# A nanobody on the helices of FliJ

The nanobody covers a helical surface of the bacterial flagellar protein FliJ, where glutamates lie beside aromatic, aliphatic and basic side chains. Every structure and binding outcome here is a computer prediction, based on a model's assessment of the interface and not on measurement.

Target sequence: MAGDLSVLIRLHKHELDEKQKELKELYDRMEQLEEKQQQLQEAMEREKRAVEESGDDVHFTYAGFRRKADLERAALAKDMQKLEEKIFKTRDEMLDIFGEMKRYDIAQELRLRLEADERRLAETKSLDEIALETFRRNAE

Starting nanobody: QVQLVESGGGLVQAGGSLRLSCAASGSNLAIYKVGWYRQAPGKQRELVAAINILDIIDYADSVKGRFTLSRDNAKNTVYLQMNSLKPEDTAVYYCNVERSRDYWGQGTQVTVSS

The predicted pose of the binder on its target:
Amino acid sequence: MAGDLSVLIRLHKHELDEKQKELKELYDRMEQLEEKQQQLQEAMEREKRAVEESGDDVHFTYAGFRRKADLERAALAKDMQKLEEKIFKTRDEMLDIFGEMKRYDIAQELRLRLEADERRLAETKSLDEIALETFRRNAE
Amino acid sequence: QVQLVESGGGLVQAGGSLRLSCAASGSNLAIYKVGWYRQAPGKQRELVAAINILDIIDYADSVKGRFTLSRDNAKNTVYLQMNSLKPEDTAVYYCNVERSRDYWGQGTQVTVSS
């Protein structure tokens, strides 16, 4: 086994940080789309009230407005769905990176504990506390 | 539109237990950091427990070992199991979802009598 895994752990931490930045950008885009959806909903409600309060002259223009608004609403929903799929993909990538980082972190902790225990044995110290605390899930 | 509805609060004797629920609509809780905060009278709102998108849970030191946060993605709901309750736990408990900004529920009162 390589003697020092700290470089690999740092590389994976960097990769995870980059994915967290990507995730933040995806959340910002989702909020922008939700804002557009809210603005569109408000515009549709304003136009509906205007038609209900006004005379017949606005009927024709409302039908055209509504058709365009329905198309925009559907496009926003589709974009939001695609964005949610990207968020799930980013989550899955982050889980993979985190899993690799934890494996390296555990391997390095084991090595450091064994080195510390060797120094302590030269100084007459016990190994049991460190082994039980650090390597429970890796028990042989 | 994100809506968070807390439930499960109430009056309980010291040493007792309560289970808080936060049900969400308009947002898939599985893709966000979700948590519980509490605010006692005259105090600032403080973190109790939160779970991130990787299912890593962070507990406040004052509740560690007594409170357990869990998430049920199928029900789009987050739970806070509160055991060994103390009078100091008396507060309004809020559910939070962290997106680009924080979204909050209305809160549920927890009162622990001595």

Each step changes the reference, meaning the best binder so far. Residues belong to the binder unless they are called the target's.

## CDR1 and CDR3 beside the target's Y27 and E34

Problem 1. Y32 rests against target Y27, and R99 forms a salt bridge with target E34. What do Y32L and R99K do together?

Solution. By the model, the variant is far less likely to bind, and it has no reliable pose. Leucine stays hydrophobic and lysine stays positive, so the aromatic side chain, arginine's particular shape, or both may matter.

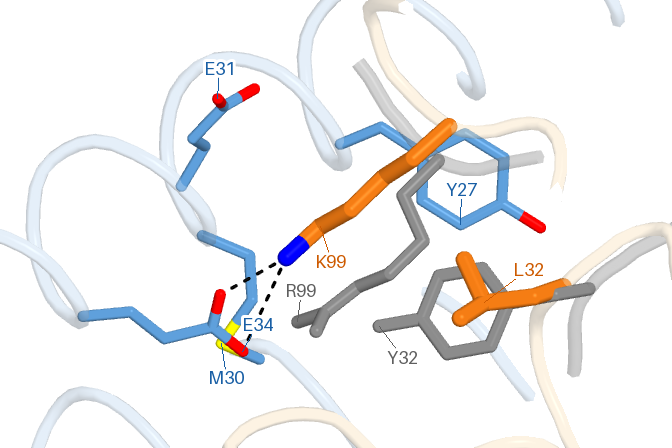
Y32L and R99K near target Y27, M30, E31 and E34, with old side chains gray, new ones orange and target residues blue. Throughout, dashed lines are the polar contacts of just the one model drawn; the discussion ignores those that don't recur across predictions.

Problem 2. R99 and R101 pair with target E34 and E31, respectively. How do R99N and R101N fare?

Solution. Predicted binding is far less likely, with no dependable placement. Asparagine is short and neutral, and probably cannot stand in for the salt bridges.

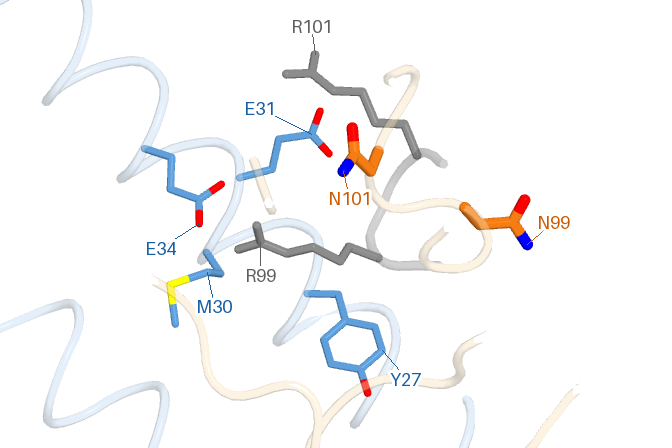
R99N and R101N overlaid on the reference pose, with target Y27, M30, E31 and E34.

Problem 3. What if the same two salt-bridging arginines become aromatic, through R99Y and R101Y?

Solution. This design is also far less likely to bind, and the model cannot place it. Bulk apparently fails to replace charge at one or both positions.

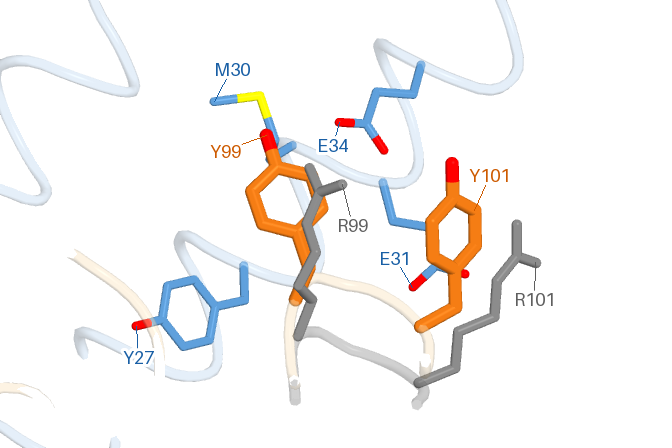
R99Y and R101Y overlaid on the reference pose, with target Y27, M30, E31 and E34.

## CDR1 against the target's E84 and F88

Problem 4. N28 hydrogen-bonds to target E84, while A30 grazes target F88 and R91. What follows from N28I and A30Y?

Solution. The model finds binding about as likely, so the reference stays. Y30 lies against target F88 and R91, with a backbone hydrogen bond to the latter, and I53 reaches target M94. However, I28 only brushes target E84, and I31 loses contact with it. Gains and losses may cancel.

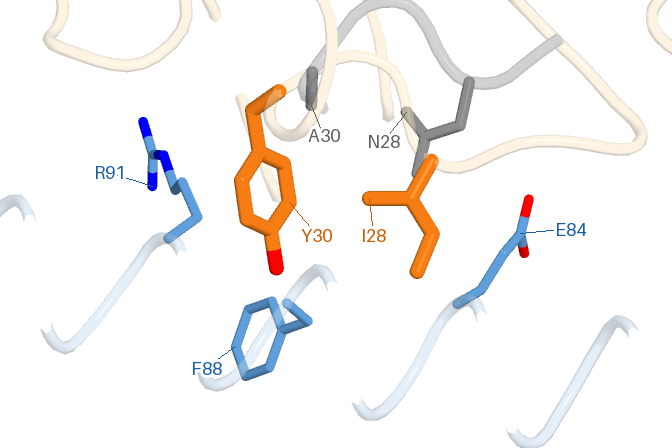
N28I and A30Y with target E84, F88 and R91.

Problem 5. N28T alone replaces the asparagine that bonds to target E84. What happens?

Solution. The variant is more likely to bind, by the model, and becomes the reference. T28 keeps a hydrogen bond to target E84 and adds one involving the backbone, which may anchor the loop better. The pose shifts: R99 settles against target E34, while I53 and L54 lose some packing.

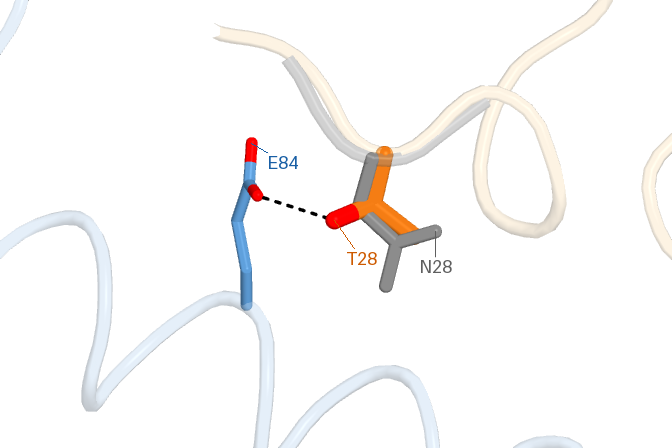
N28T beside target E84, with the old binder overlaid on the new pose.

Problem 6. I31 touches target E84, I87 and F88 and has a backbone hydrogen bond to target Y27. R101 now only skims target Q38. What do I31V and R101Y do?

Solution. Binding is more likely in the model, and both changes carry forward. V31 keeps the same contacts, and Y101 packs against target Q38. T28 and Y32 gain packing with target E84, and L54 with target M94. Smaller valine may let the loop sit closer, or tyrosine may use a site that arginine hardly did; the step cannot separate them.

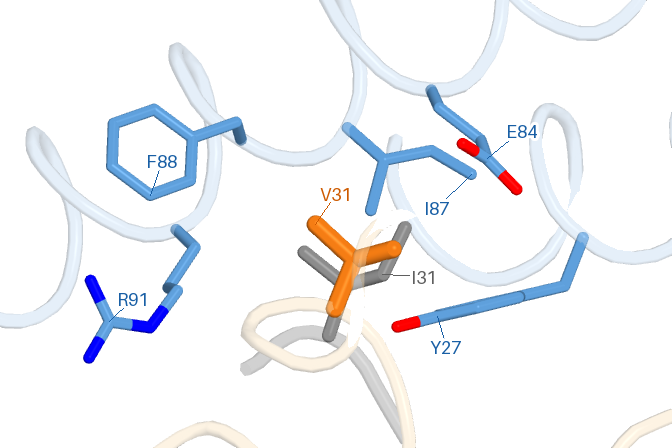
I31V with target Y27, E84, I87, F88 and R91.

## The charged contacts

Problem 7. D55 forms a salt bridge with target R91, and R99 now pairs with both target E34 and E84. How do D55S and R99L fare?

Solution. The model makes the variant far less likely to bind and finds no convincing pose. Both changes remove complementary charges, so either could be responsible.

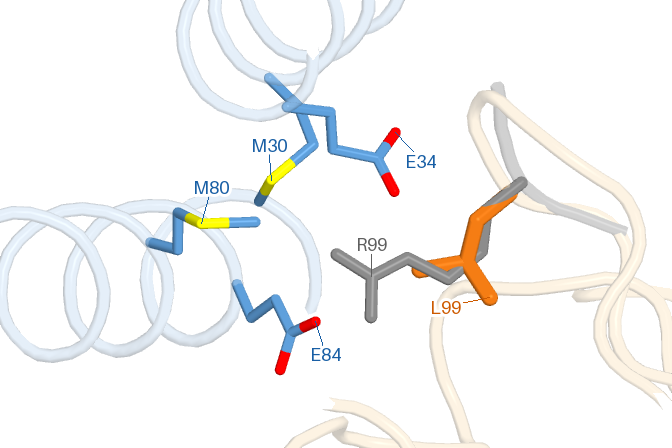
R99L overlaid on the reference pose, with target M30, E34, M80 and E84.

Problem 8. T28 hydrogen-bonds and packs with target E84, as S100 does with target E34. What comes of T28R and S100R?

Solution. Modelled binding is far less likely. R100 gains a salt bridge to target E35, and R28 meets target F88. But R28 retains only the backbone bond to target E84, and Y103 loses its hydrogen bond to target E34. Close polar contacts may count for more than extra positive charge.

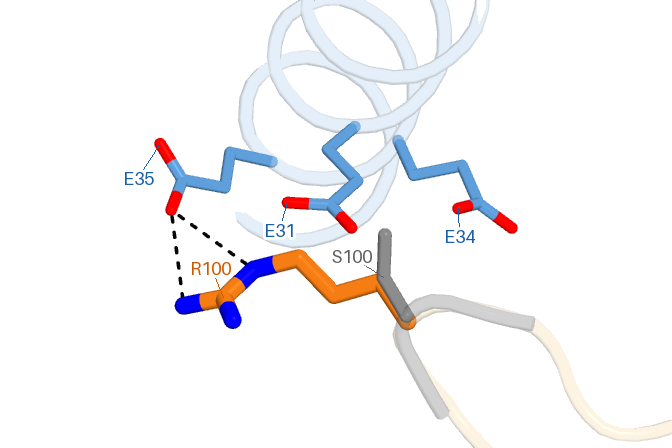
S100R with target E31, E34 and E35.

Problem 9. Y32 lies against target Y27 and E84 and hydrogen-bonds to that glutamate. What does Y32R do?

Solution. This change alone leaves the design far less likely to bind, by the model, with its position uncertain. Although arginine could pair with a glutamate, the site seems to need a ring against target Y27.

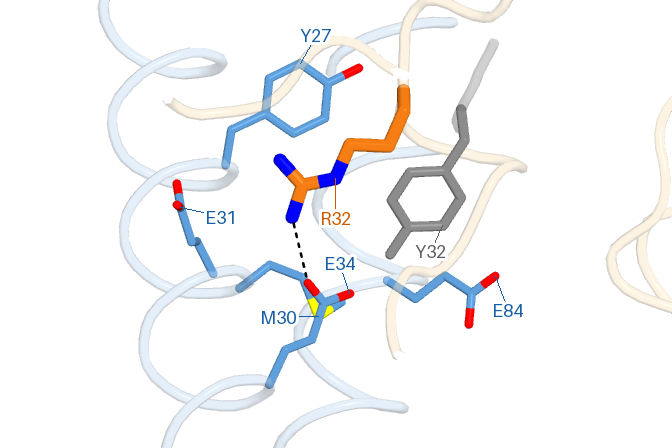
Y32R with target Y27, M30, E31, E34 and E84.

Problem 10. S100 meets target E34 through packing and hydrogen bonds. How does S100Y compare?

Solution. It is about as likely to bind in the model, and is not kept. Y100 retains the backbone bond and spreads onto target E31, but loses serine's other hydrogen bond. Y101 gains a backbone bond to target E34 as Y103 loses its own bond there, suggesting an even trade.

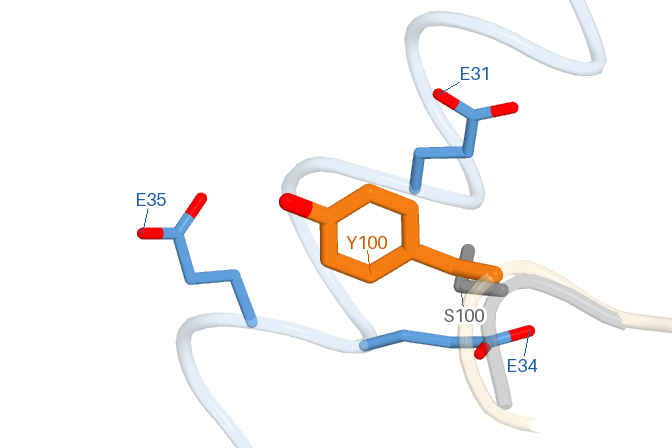
S100Y with target E31, E34 and E35.

## The hydrophobic surface and its polar rim

Problem 11. S27 lightly touches target E84, while Y32 bonds to it and packs with target Y27. What is the effect of S27T and Y32S?

Solution. The prediction is that binding becomes far less likely, and no trustworthy pose emerges. Losing the ring is the more plausible cause, though S27T may contribute.

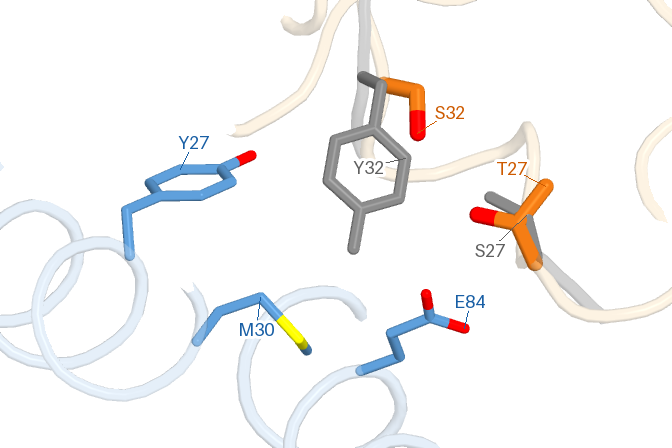
S27T and Y32S overlaid on the reference pose, with target Y27, M30 and E84.

Problem 12. V31 sits among target E84, I87 and F88. What happens with V31D?

Solution. The variant is far less likely to bind, by the model, and cannot be placed with confidence. Aspartate would put a negative charge against hydrophobic side chains and next to a glutamate, both probably costly.

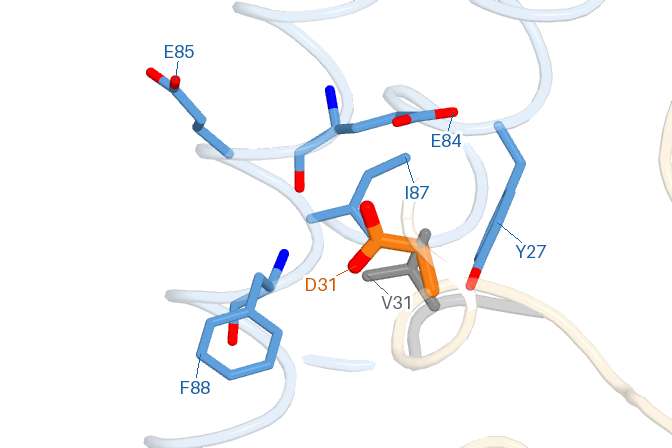
V31D overlaid on the reference pose, with target Y27, E84, E85, I87 and F88.

Problem 13. Y32 contacts target Y27 and hydrogen-bonds to target E84, while L54 rests on target M94 and L95. What do Y32F and L54S do?

Solution. Computed binding is far less likely, and the pose is unresolved. Phenylalanine lacks the hydrogen-bonding hydroxyl, and serine offers little hydrophobic surface. Either loss could explain the result.

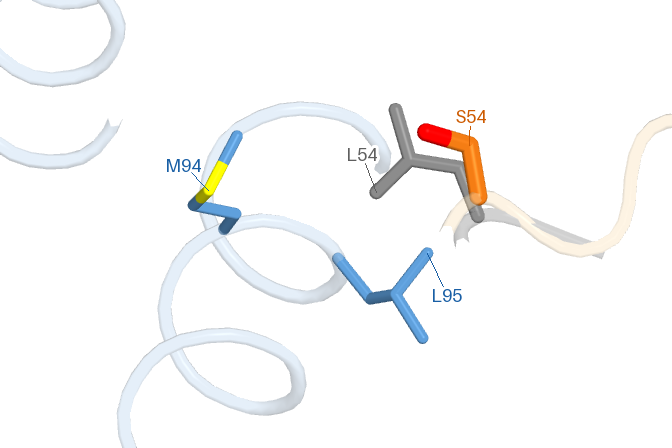
L54S overlaid on the reference pose, with target M94 and L95.

Problem 14. Starting from those same contacts, what do Y32W and L54F do?

Solution. The model finds this design more likely to bind, and it becomes the reference. W32 packs with target Y27 and M30 and still hydrogen-bonds to target E84. F54 covers target R91 as well as M94 and L95. Larger rings probably fill the interface better, but neither change can be credited alone.

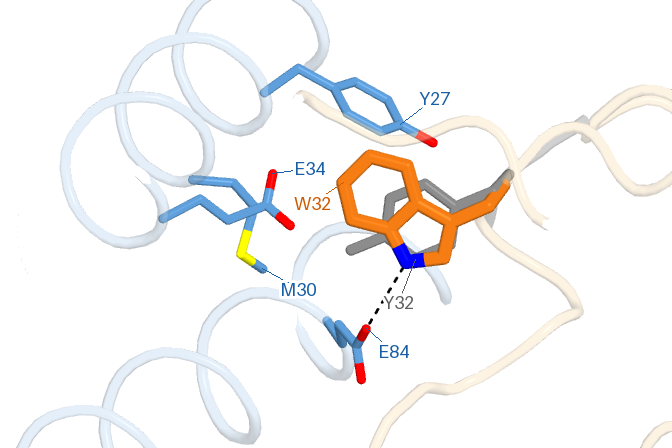
Y32W with target Y27, M30, E34 and E84.

Problem 15. V31 touches target E84, I87 and F88, and W32 lies against target Y27 and M30. How do V31N and W32R fare?

Solution. They make binding far less likely in the model, with no credible pose. Polar side chains seem ill suited to this hydrophobic patch, in line with steps 9 and 12.

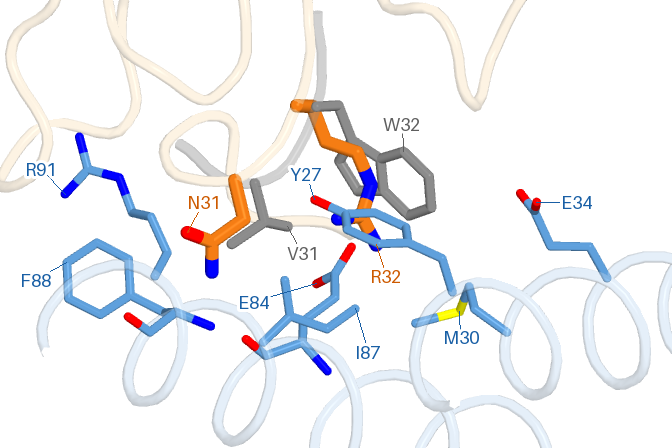
V31N and W32R overlaid on the reference pose, with target Y27, M30, E34, E84, I87, F88 and R91.

Problem 16. V31 nestles against target E84, I87 and F88, and S100 hydrogen-bonds to target E34. What follows from V31L and S100V?

Solution. By the model, the design is far less likely to bind. L31 keeps valine's partners, but V100 makes no hydrogen bonds to target E34. The pose shifts, and T28 and W32 each lose a hydrogen bond to target E84. Leucine's shape, the missing serine hydroxyl, or both may disturb the fit.

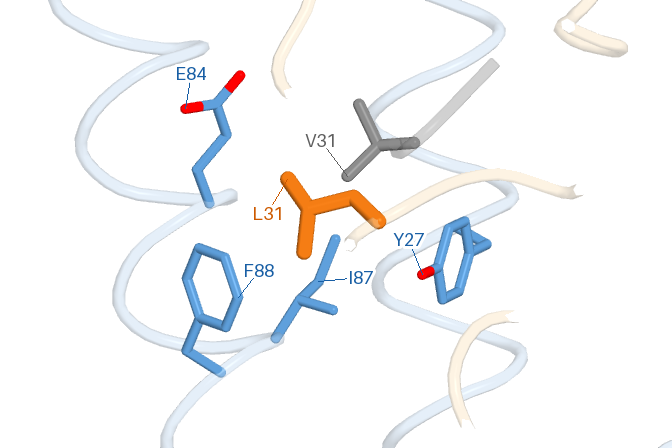
V31L with target Y27, E84, I87 and F88.

Problem 17. R99 bridges target E34 and E84, and S100 bonds to target E34. What if R99Y and S100K move the positive charge along by one position?

Solution. Predicted binding is far less likely, and no firm pose results. A neighbouring lysine probably cannot reproduce arginine's link between the glutamates, and serine's hydroxyl is lost too.

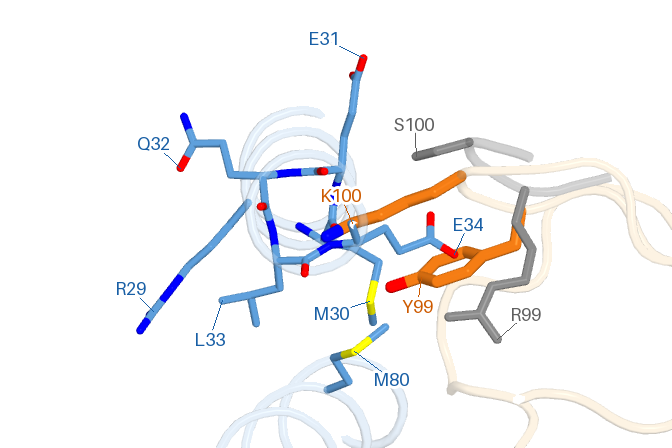
R99Y and S100K overlaid on the reference pose, with target residues including M30, E31, E34 and M80.

## The whole interface

The best design comes from step 14 and carries N28T, I31V, Y32W, L54F and R101Y. By the model, it is far more likely to bind than the starting nanobody, though confidence in its interface is moderate.

Final nanobody: QVQLVESGGGLVQAGGSLRLSCAASGSTLAVWKVGWYRQAPGKQRELVAAINIFDIIDYADSVKGRFTLSRDNAKNTVYLQMNSLKPEDTAVYYCNVERSYDYWGQGTQVTVSS

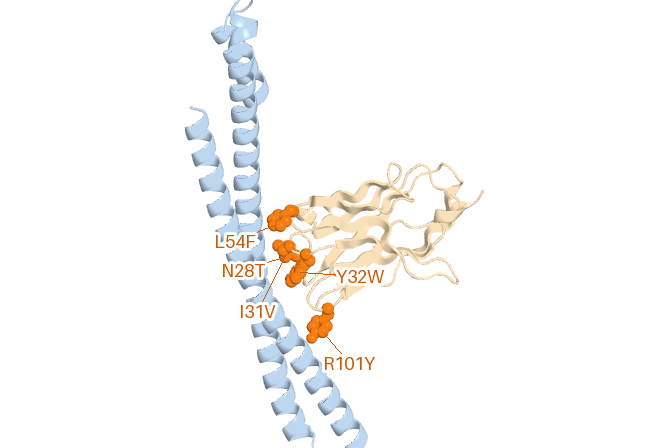
The final complex, with the target pale blue, the binder pale orange and side chains that differ from the start as orange spheres.

The predictions favor hydrophobic packing bordered by well-placed polar groups. In CDR1, that means threonine at 28 bonding to target E84, and a compact hydrophobic residue at 31 against target I87 and F88. Position 32 suits an aromatic hydrogen-bond donor that reaches target Y27, M30 and E84. In CDR2, the favored design has a large hydrophobic residue at 54 over target M94 and L95, with D55 paired to target R91.

In CDR3, the predictions favor arginine at 99 between target E34 and E84, although it was only ever replaced alongside another change. Position 100 accepts serine or tyrosine, both of which keep a backbone bond to target E34, and position 101 can be aromatic beside target Q38.

The predictions argue against charge at 31 or 32 and, less directly, against losing the ring at 32, the hydrophobic bulk at 54 or the arginine at 99. They also discourage adding arginines simply because the target's glutamates are nearby.